Client: Here are the two sequences.

The target, a histidine kinase/HSP90-like ATPase domain from Streptosporangiaceae: MTGILLSLEFDQNAITHVRHLVQRAAHAAGLIGAALEDYVLAVHEAVTNAVKYGLGPRSIAIWEESGQFCCEVRDSGPGIPYHTLISDELAEHTPLGGRGLWLMRRLTHTTIQTSSTGTTVRLAAPLP

The starting design, a 63-residue minibinder: MPLDFDDPEAVRRARRFLRDNGVSEARQAAAIEAMRRLANGEPQASERAFRTAYRHYKYIEYQ

Computed backbone of the complex, before any changes:
């Protein structure tokens, strides 16, 4: 992992602050317009999931790698339910349920690793 | 915390957020309606409309 731009722990009270930090870092790295908006939304979903469904400690790290802007969100909770990870079904059964993971995968290159001790979500977008 | 569009306080808060983020008065009503449709599971006009409504809805959730 080379060139870490930002690394911090967060909780529910810091969600908006984290979103603004991600927005500023991604913009400084060259994401603009729709690409910036989409990336920030995707990371926001990962951050709120870590608060809603994960347990502390929670952390976010931001870096650039191989022409990509990268972010990794970790939590220490019981993990994402297995059926949620493999499902592409969206919102048909709940207005907002499941849409966060679908959007992350649709808007960024998303990798999710989950276990009984926590979840790690990596989100990458190409830099111009 | 889900938005309750029958709660006048929730609607006022959503409108304030939209105004503070540069959404014109002319577009605020459409944005509120799109968020209402989203919360109720009703279809959006397009994937782009869905993403826009979803972004605004999610950002005010933790304001």

Where do they meet?

Consultant: On a mostly helical face of the target, with hydrophobic L41, L103 and L107, acidic E37, D38 and E45, basic R19, R99 and R106, and a loop bearing P95 and L96. The binder docks mainly through its third helix, with its second helix beside that loop. All structures and binding effects here are plausible guesses from computation, not measurements.

Client: Does R51L leave binding intact?

Consultant: Yes, and it is predicted to improve it. On the binder's third helix, R51 forms a salt bridge with the target's D38. Leucine instead rests against the target's L107, while the binder's R48 takes over D38 and its R55 settles against E37. The design probably benefits from adding a hydrophobic contact while keeping a charge pair. R51L joins the parent sequence.

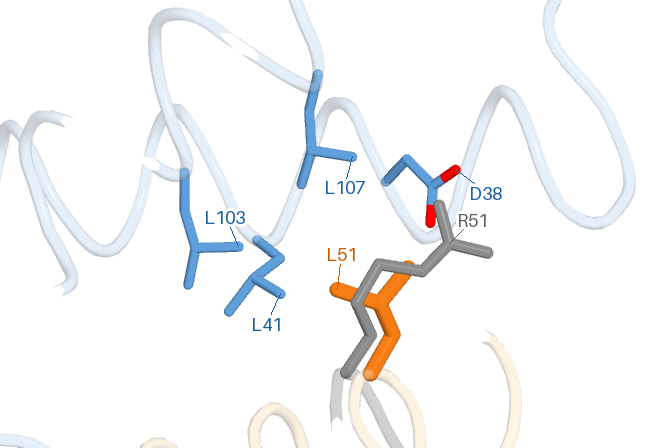
R51L near the target's D38, L41, L103 and L107, with the old side chain gray, the new one orange and target residues blue. The close-ups each come from a single predicted structure, whose polar contacts are dashed; the text follows the consensus of the predictions, so the two can differ.

Client: Does the A39Y mutant bind less well than the parent sequence?

Consultant: Yes, less well in the prediction. A39, on the binder's second helix, only grazes the target's P95. With tyrosine, no reliable binding pose emerges, perhaps because the ring needs more room than the loop allows.

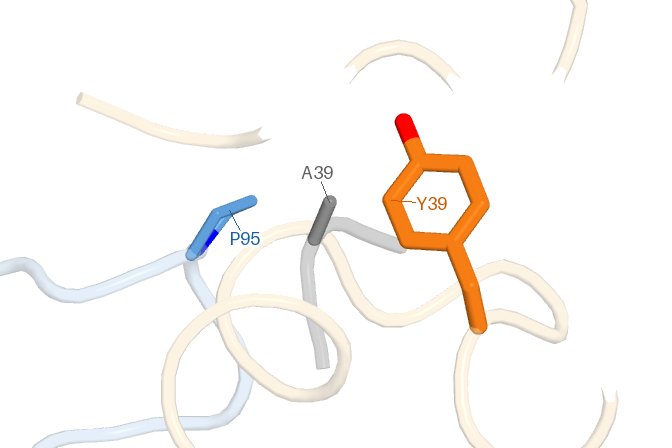
A39Y laid onto the parent's pose, beside the target's P95.

Client: How does Y57T affect the thermodynamic favourability of binding?

Consultant: The predicted favourability drops sharply. The binder's Y57 lies against L96 in the target's loop, and the threonine mutant has no convincing placement. A short, beta-branched side chain probably covers that leucine poorly, and it also suits a helix less well.

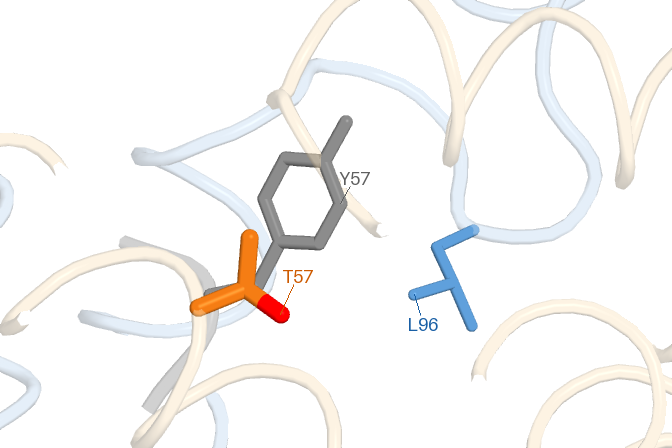
Y57T beside the target's L96.

Client: Is binding preserved in the A39M mutant?

Consultant: No, it is expected to be greatly reduced. Replacing alanine's light touch on the target's P95 with methionine leaves the docking uncertain. Even a flexible side chain may be too long here.

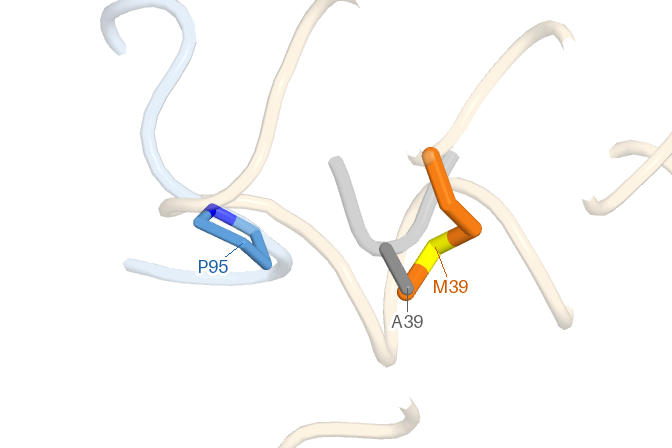
A39M superimposed on the parent's pose, with the target's P95.

Client: Does R55E improve binding, or is it a liability?

Consultant: It is a major predicted liability. The binder's R55 lies along the target's L41 and E37, forming a salt bridge with the latter. The mutant cannot be placed with confidence, plausibly because glutamate turns that attraction into repulsion.

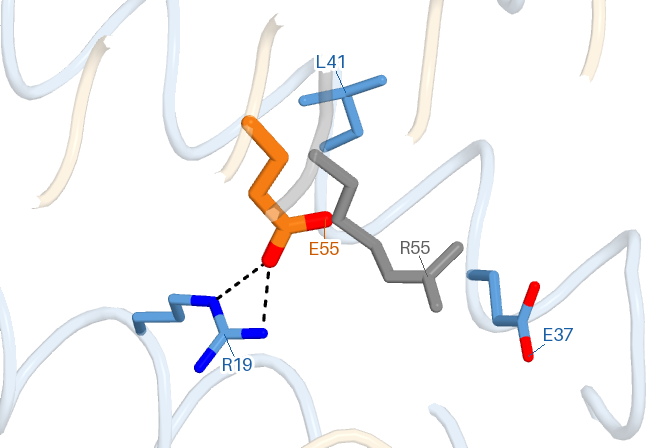
R55E among the target's R19, E37 and L41.

Client: Does A39G leave binding intact?

Consultant: No, the modelled binding is impaired. Glycine makes no lasting target contact, and the binder shifts, its F50 leaving the target's R99 and its Y57 leaving L96. Alanine's methyl may help steady the helix or seat it against the loop, so smaller is not automatically safer.

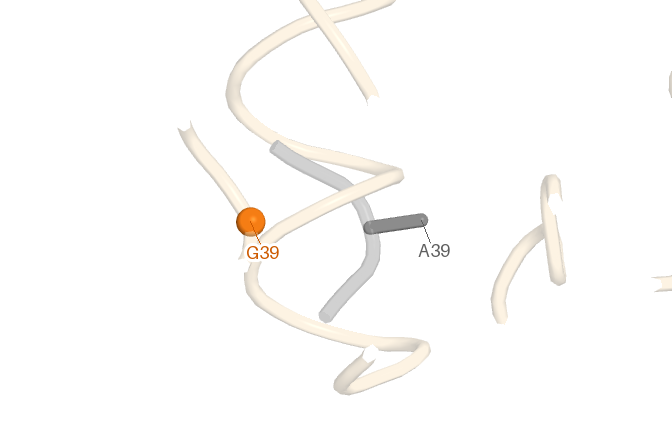
A39G with the parent laid onto the mutant's pose, and no target residue near enough to draw.

Client: Does the A39L mutant bind less well than the parent sequence?

Consultant: Yes, far less well, by prediction. Leucine might seem a natural partner for the target's P95, but it yields no dependable pose. With tyrosine, methionine and glycine also losing, this position appears to want something alanine-sized.

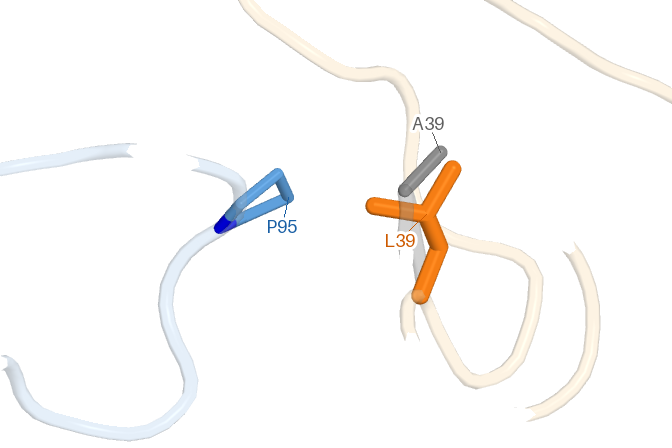
A39L overlaid on the parent's pose, next to the target's P95.

Client: What does Y59L do to the favourability of binding?

Consultant: The computed favourability goes down. The binder's Y59 contacts the target's R19, L41 and H44, and hydrogen-bonds to the backbone of L41. Leucine keeps R19 and H44 but loses both links to L41, which probably accounts for the decline. The binder's Y62 also trades the target's K52 for H44.

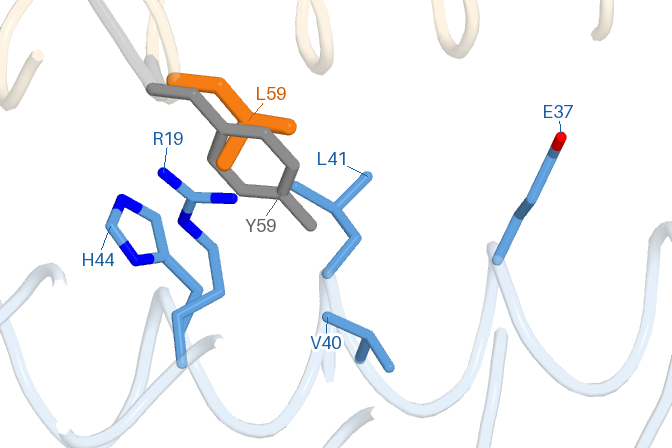
Y59L among the target's R19, L41 and H44.

Client: Is binding preserved with K58W?

Consultant: No, predicted binding falls steeply. In the parent sequence, the binder's K58 has a backbone hydrogen bond with the target's H44 and sits near the like-charged K52. Tryptophan removes that repulsion, yet no trustworthy pose results. A bulky, uncharged ring may fit badly in this polar spot near the target's E45.

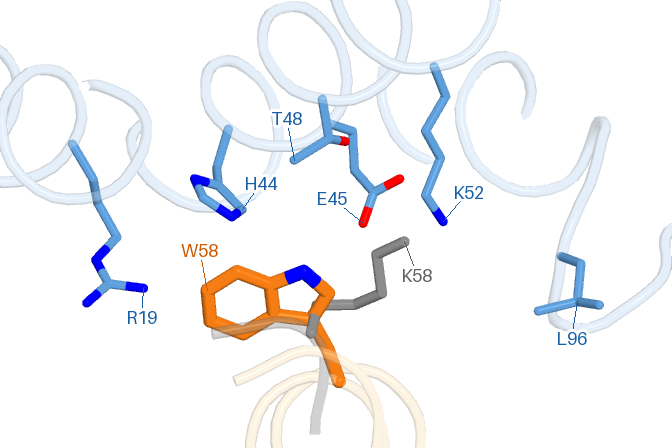
K58W with the target's H44, E45, T48 and K52.

Client: Is Y59Q an improvement or a liability?

Consultant: A serious liability, as modelled. Glutamine can hydrogen-bond, but it gives no well-defined complex. Taken with the leucine result, this suggests that the target's R19, L41 and H44 suit tyrosine's combination of a broad ring and a far-reaching hydroxyl.

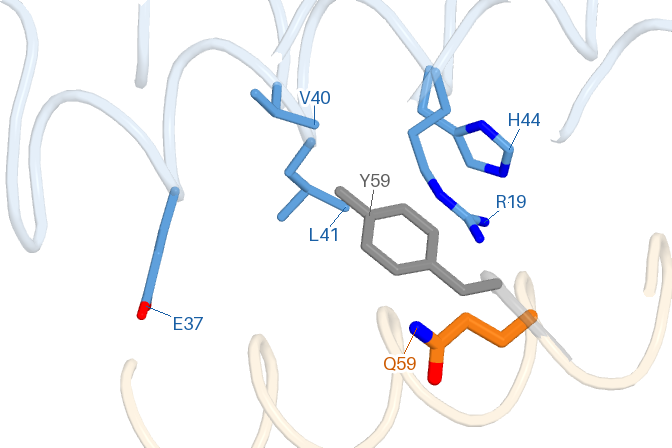
Y59Q near the target's R19, L41 and H44.

Client: Does binding survive E47D intact?

Consultant: No, it is predicted to suffer badly. E47, on the binder's third helix, forms a salt bridge with the target's R106. Aspartate keeps the charge, but the pose becomes unreliable. Being one carbon shorter, it may not reach, and it is also a poorer helix former.

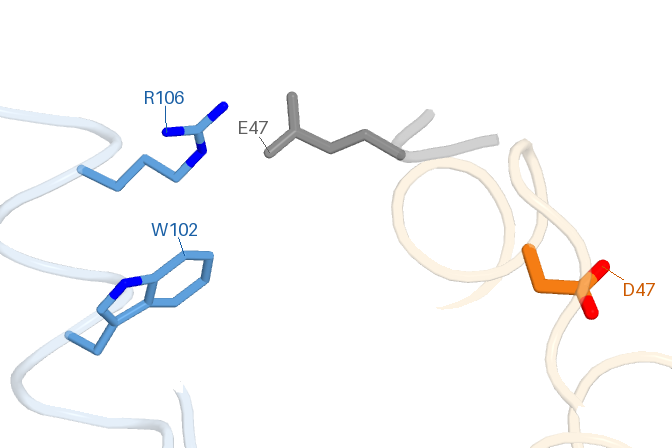
E47D laid onto the parent's pose, near the target's W102 and R106.

Client: Does the R55H mutant bind less well than the parent sequence?

Consultant: Yes, it is expected to bind much less well, with no credible docking. Histidine is shorter than arginine and mostly neutral, so it probably cannot both cover the target's L41 and pair with E37. Merely avoiding a negative charge is not enough.

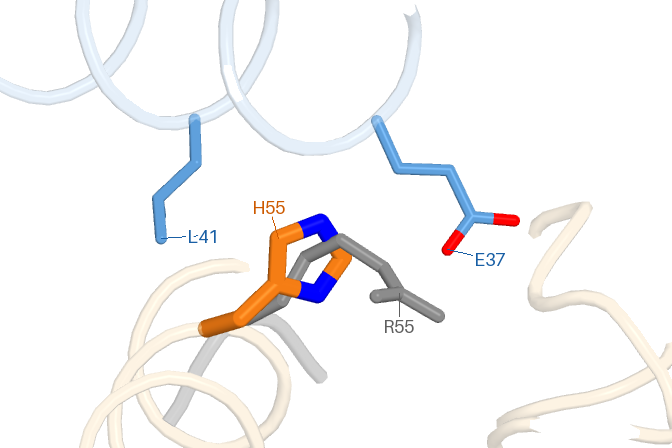
R55H beside the target's E37 and L41.

Client: How is the favourability of binding affected by E47R?

Consultant: It goes down a long way in the prediction, and the binder finds no settled position. Arginine puts a positive charge where the target's R106 had an acidic partner. Together with aspartate, this suggests that both charge and length matter.

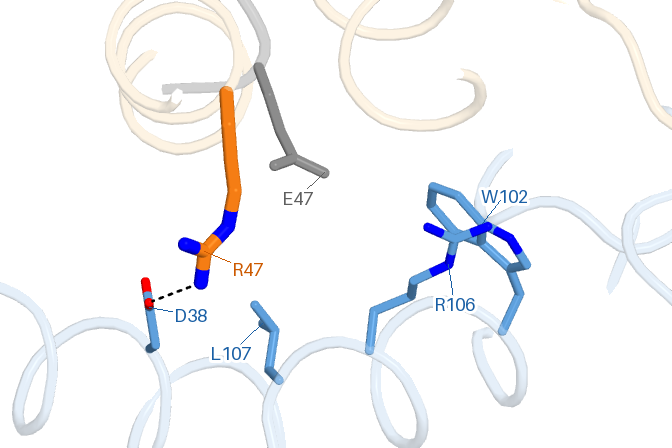
E47R with the target's D38, W102, R106 and L107.

Client: Does the Y57N mutant preserve binding?

Consultant: No, computed binding is much reduced, and the pose is in doubt. Like threonine, asparagine is small and polar, and presumably cannot replace the aromatic surface that tyrosine offers the target's L96.

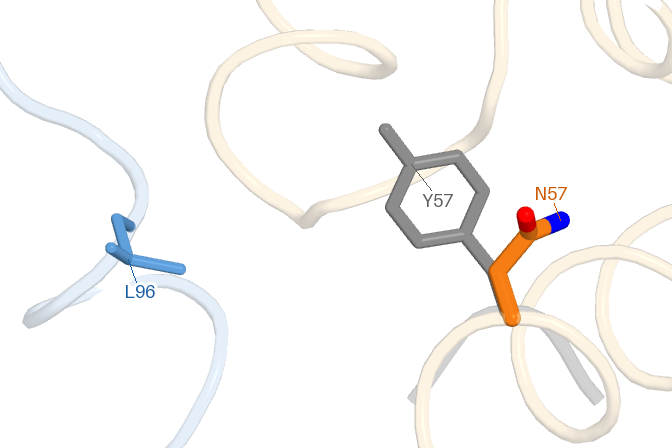
Y57N next to the target's L96.

Client: Does H56N improve binding, or is it a liability?

Consultant: It greatly improves predicted binding. Neither histidine nor asparagine at this third-helix position keeps a steady contact with the target. The binder's Y62 moves from the target's K52 to H44, but that also happens in Y59L, which loses ground, so the contacts do not explain the gain. H56N joins R51L in the parent sequence.

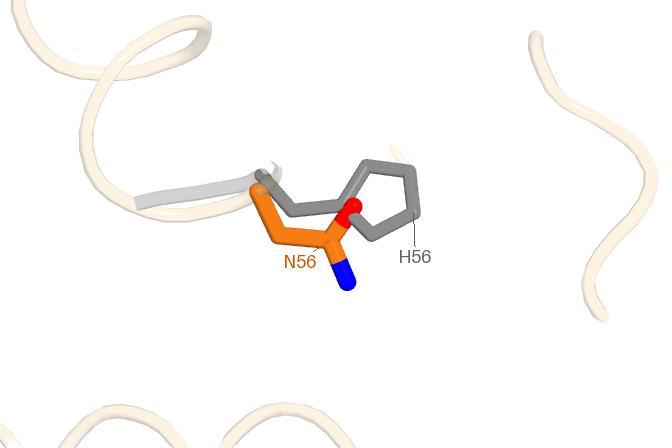
H56N, with no target residue close enough to be shown.

Client: Does K58R leave binding intact?

Consultant: Yes, and the modelled binding improves. Arginine keeps the backbone hydrogen bond with the target's H44, adds a hydrogen bond to T48 and forms a salt bridge with E45, a pairing lysine had only in the starting design. The unfavourable approach to the target's K52 disappears, though the binder's R55 no longer rests on E37. Arginine's longer reach and multiple donors probably let it serve both E45 and T48. K58R is carried into the parent sequence.

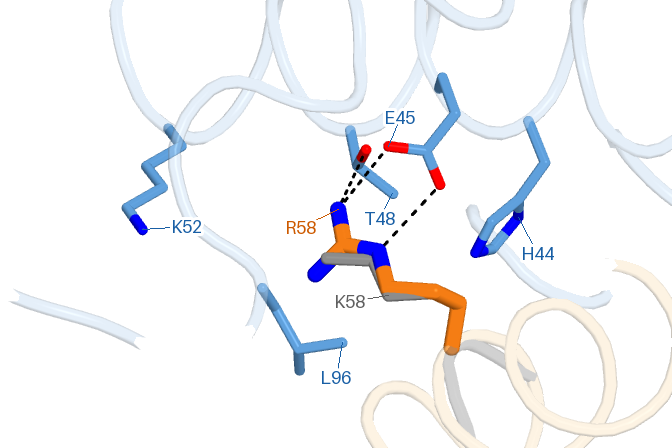
K58R among the target's H44, E45, T48 and K52.

Client: Does the Y54L mutant bind less well than the parent sequence?

Consultant: Yes, far less well, as predicted. The binder's Y54 sits at the heart of the interface, touching the target's L41, E45, L96, R99 and L103 and hydrogen-bonding to E45. Leucine gives no reliable complex. It is hydrophobic, but cannot make that bond and probably underfills the space.

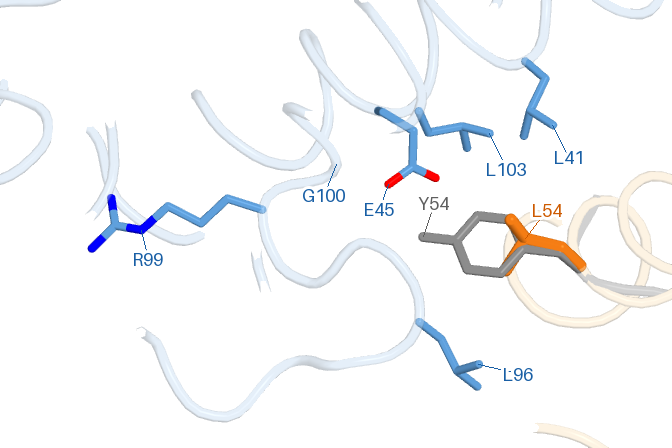
Y54L surrounded by the target's L41, E45, L96, R99 and L103.

Client: Which design comes out best overall?

Consultant: The one carrying R51L, H56N and K58R. It is predicted to bind far better than the start, with a confidently modelled interface.

Its sequence: MPLDFDDPEAVRRARRFLRDNGVSEARQAAAIEAMRRLANGEPQASERAFLTAYRNYRYIEYQ

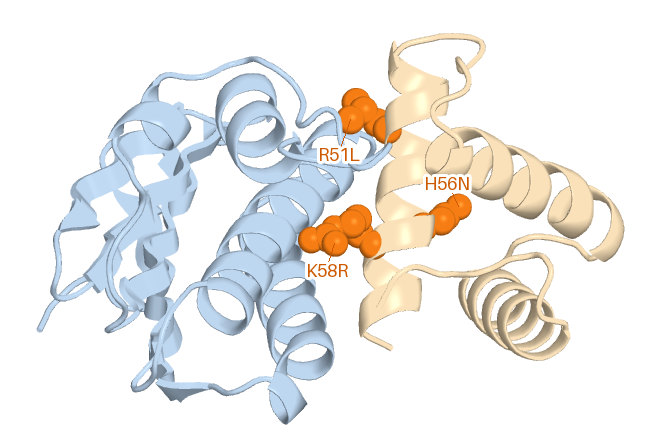
The final complex, with the target pale blue, the binder pale orange and the side chains that differ from the start as orange spheres.

Client: So what does this target want from a binder?

Consultant: The predictions favor a helix bearing tyrosines: Y54 in the central hollow, bonded to the target's E45; Y57 on the target's L96; and Y59 against its R19, L41 and H44. The binder's L38, F50 and Y62 add contacts, though their individual worth is untested.

Around these, they favor leucine at binder position 51 for the target's L107, and long charged side chains: glutamate at 47 for R106, and arginine at 58 for E45 and T48. Arginine is also preferred at 55, although in the final design it only lies against the target's L41. The binder's R48 covers the target's D38. Alanine suits binder position 39, and asparagine beats histidine at 56 for reasons that remain unclear.

They argue against smaller replacements for the tyrosines at 54, 57 and 59, shortened or reversed charges at 47 and 55, tryptophan at 58, and either bulk or glycine at 39.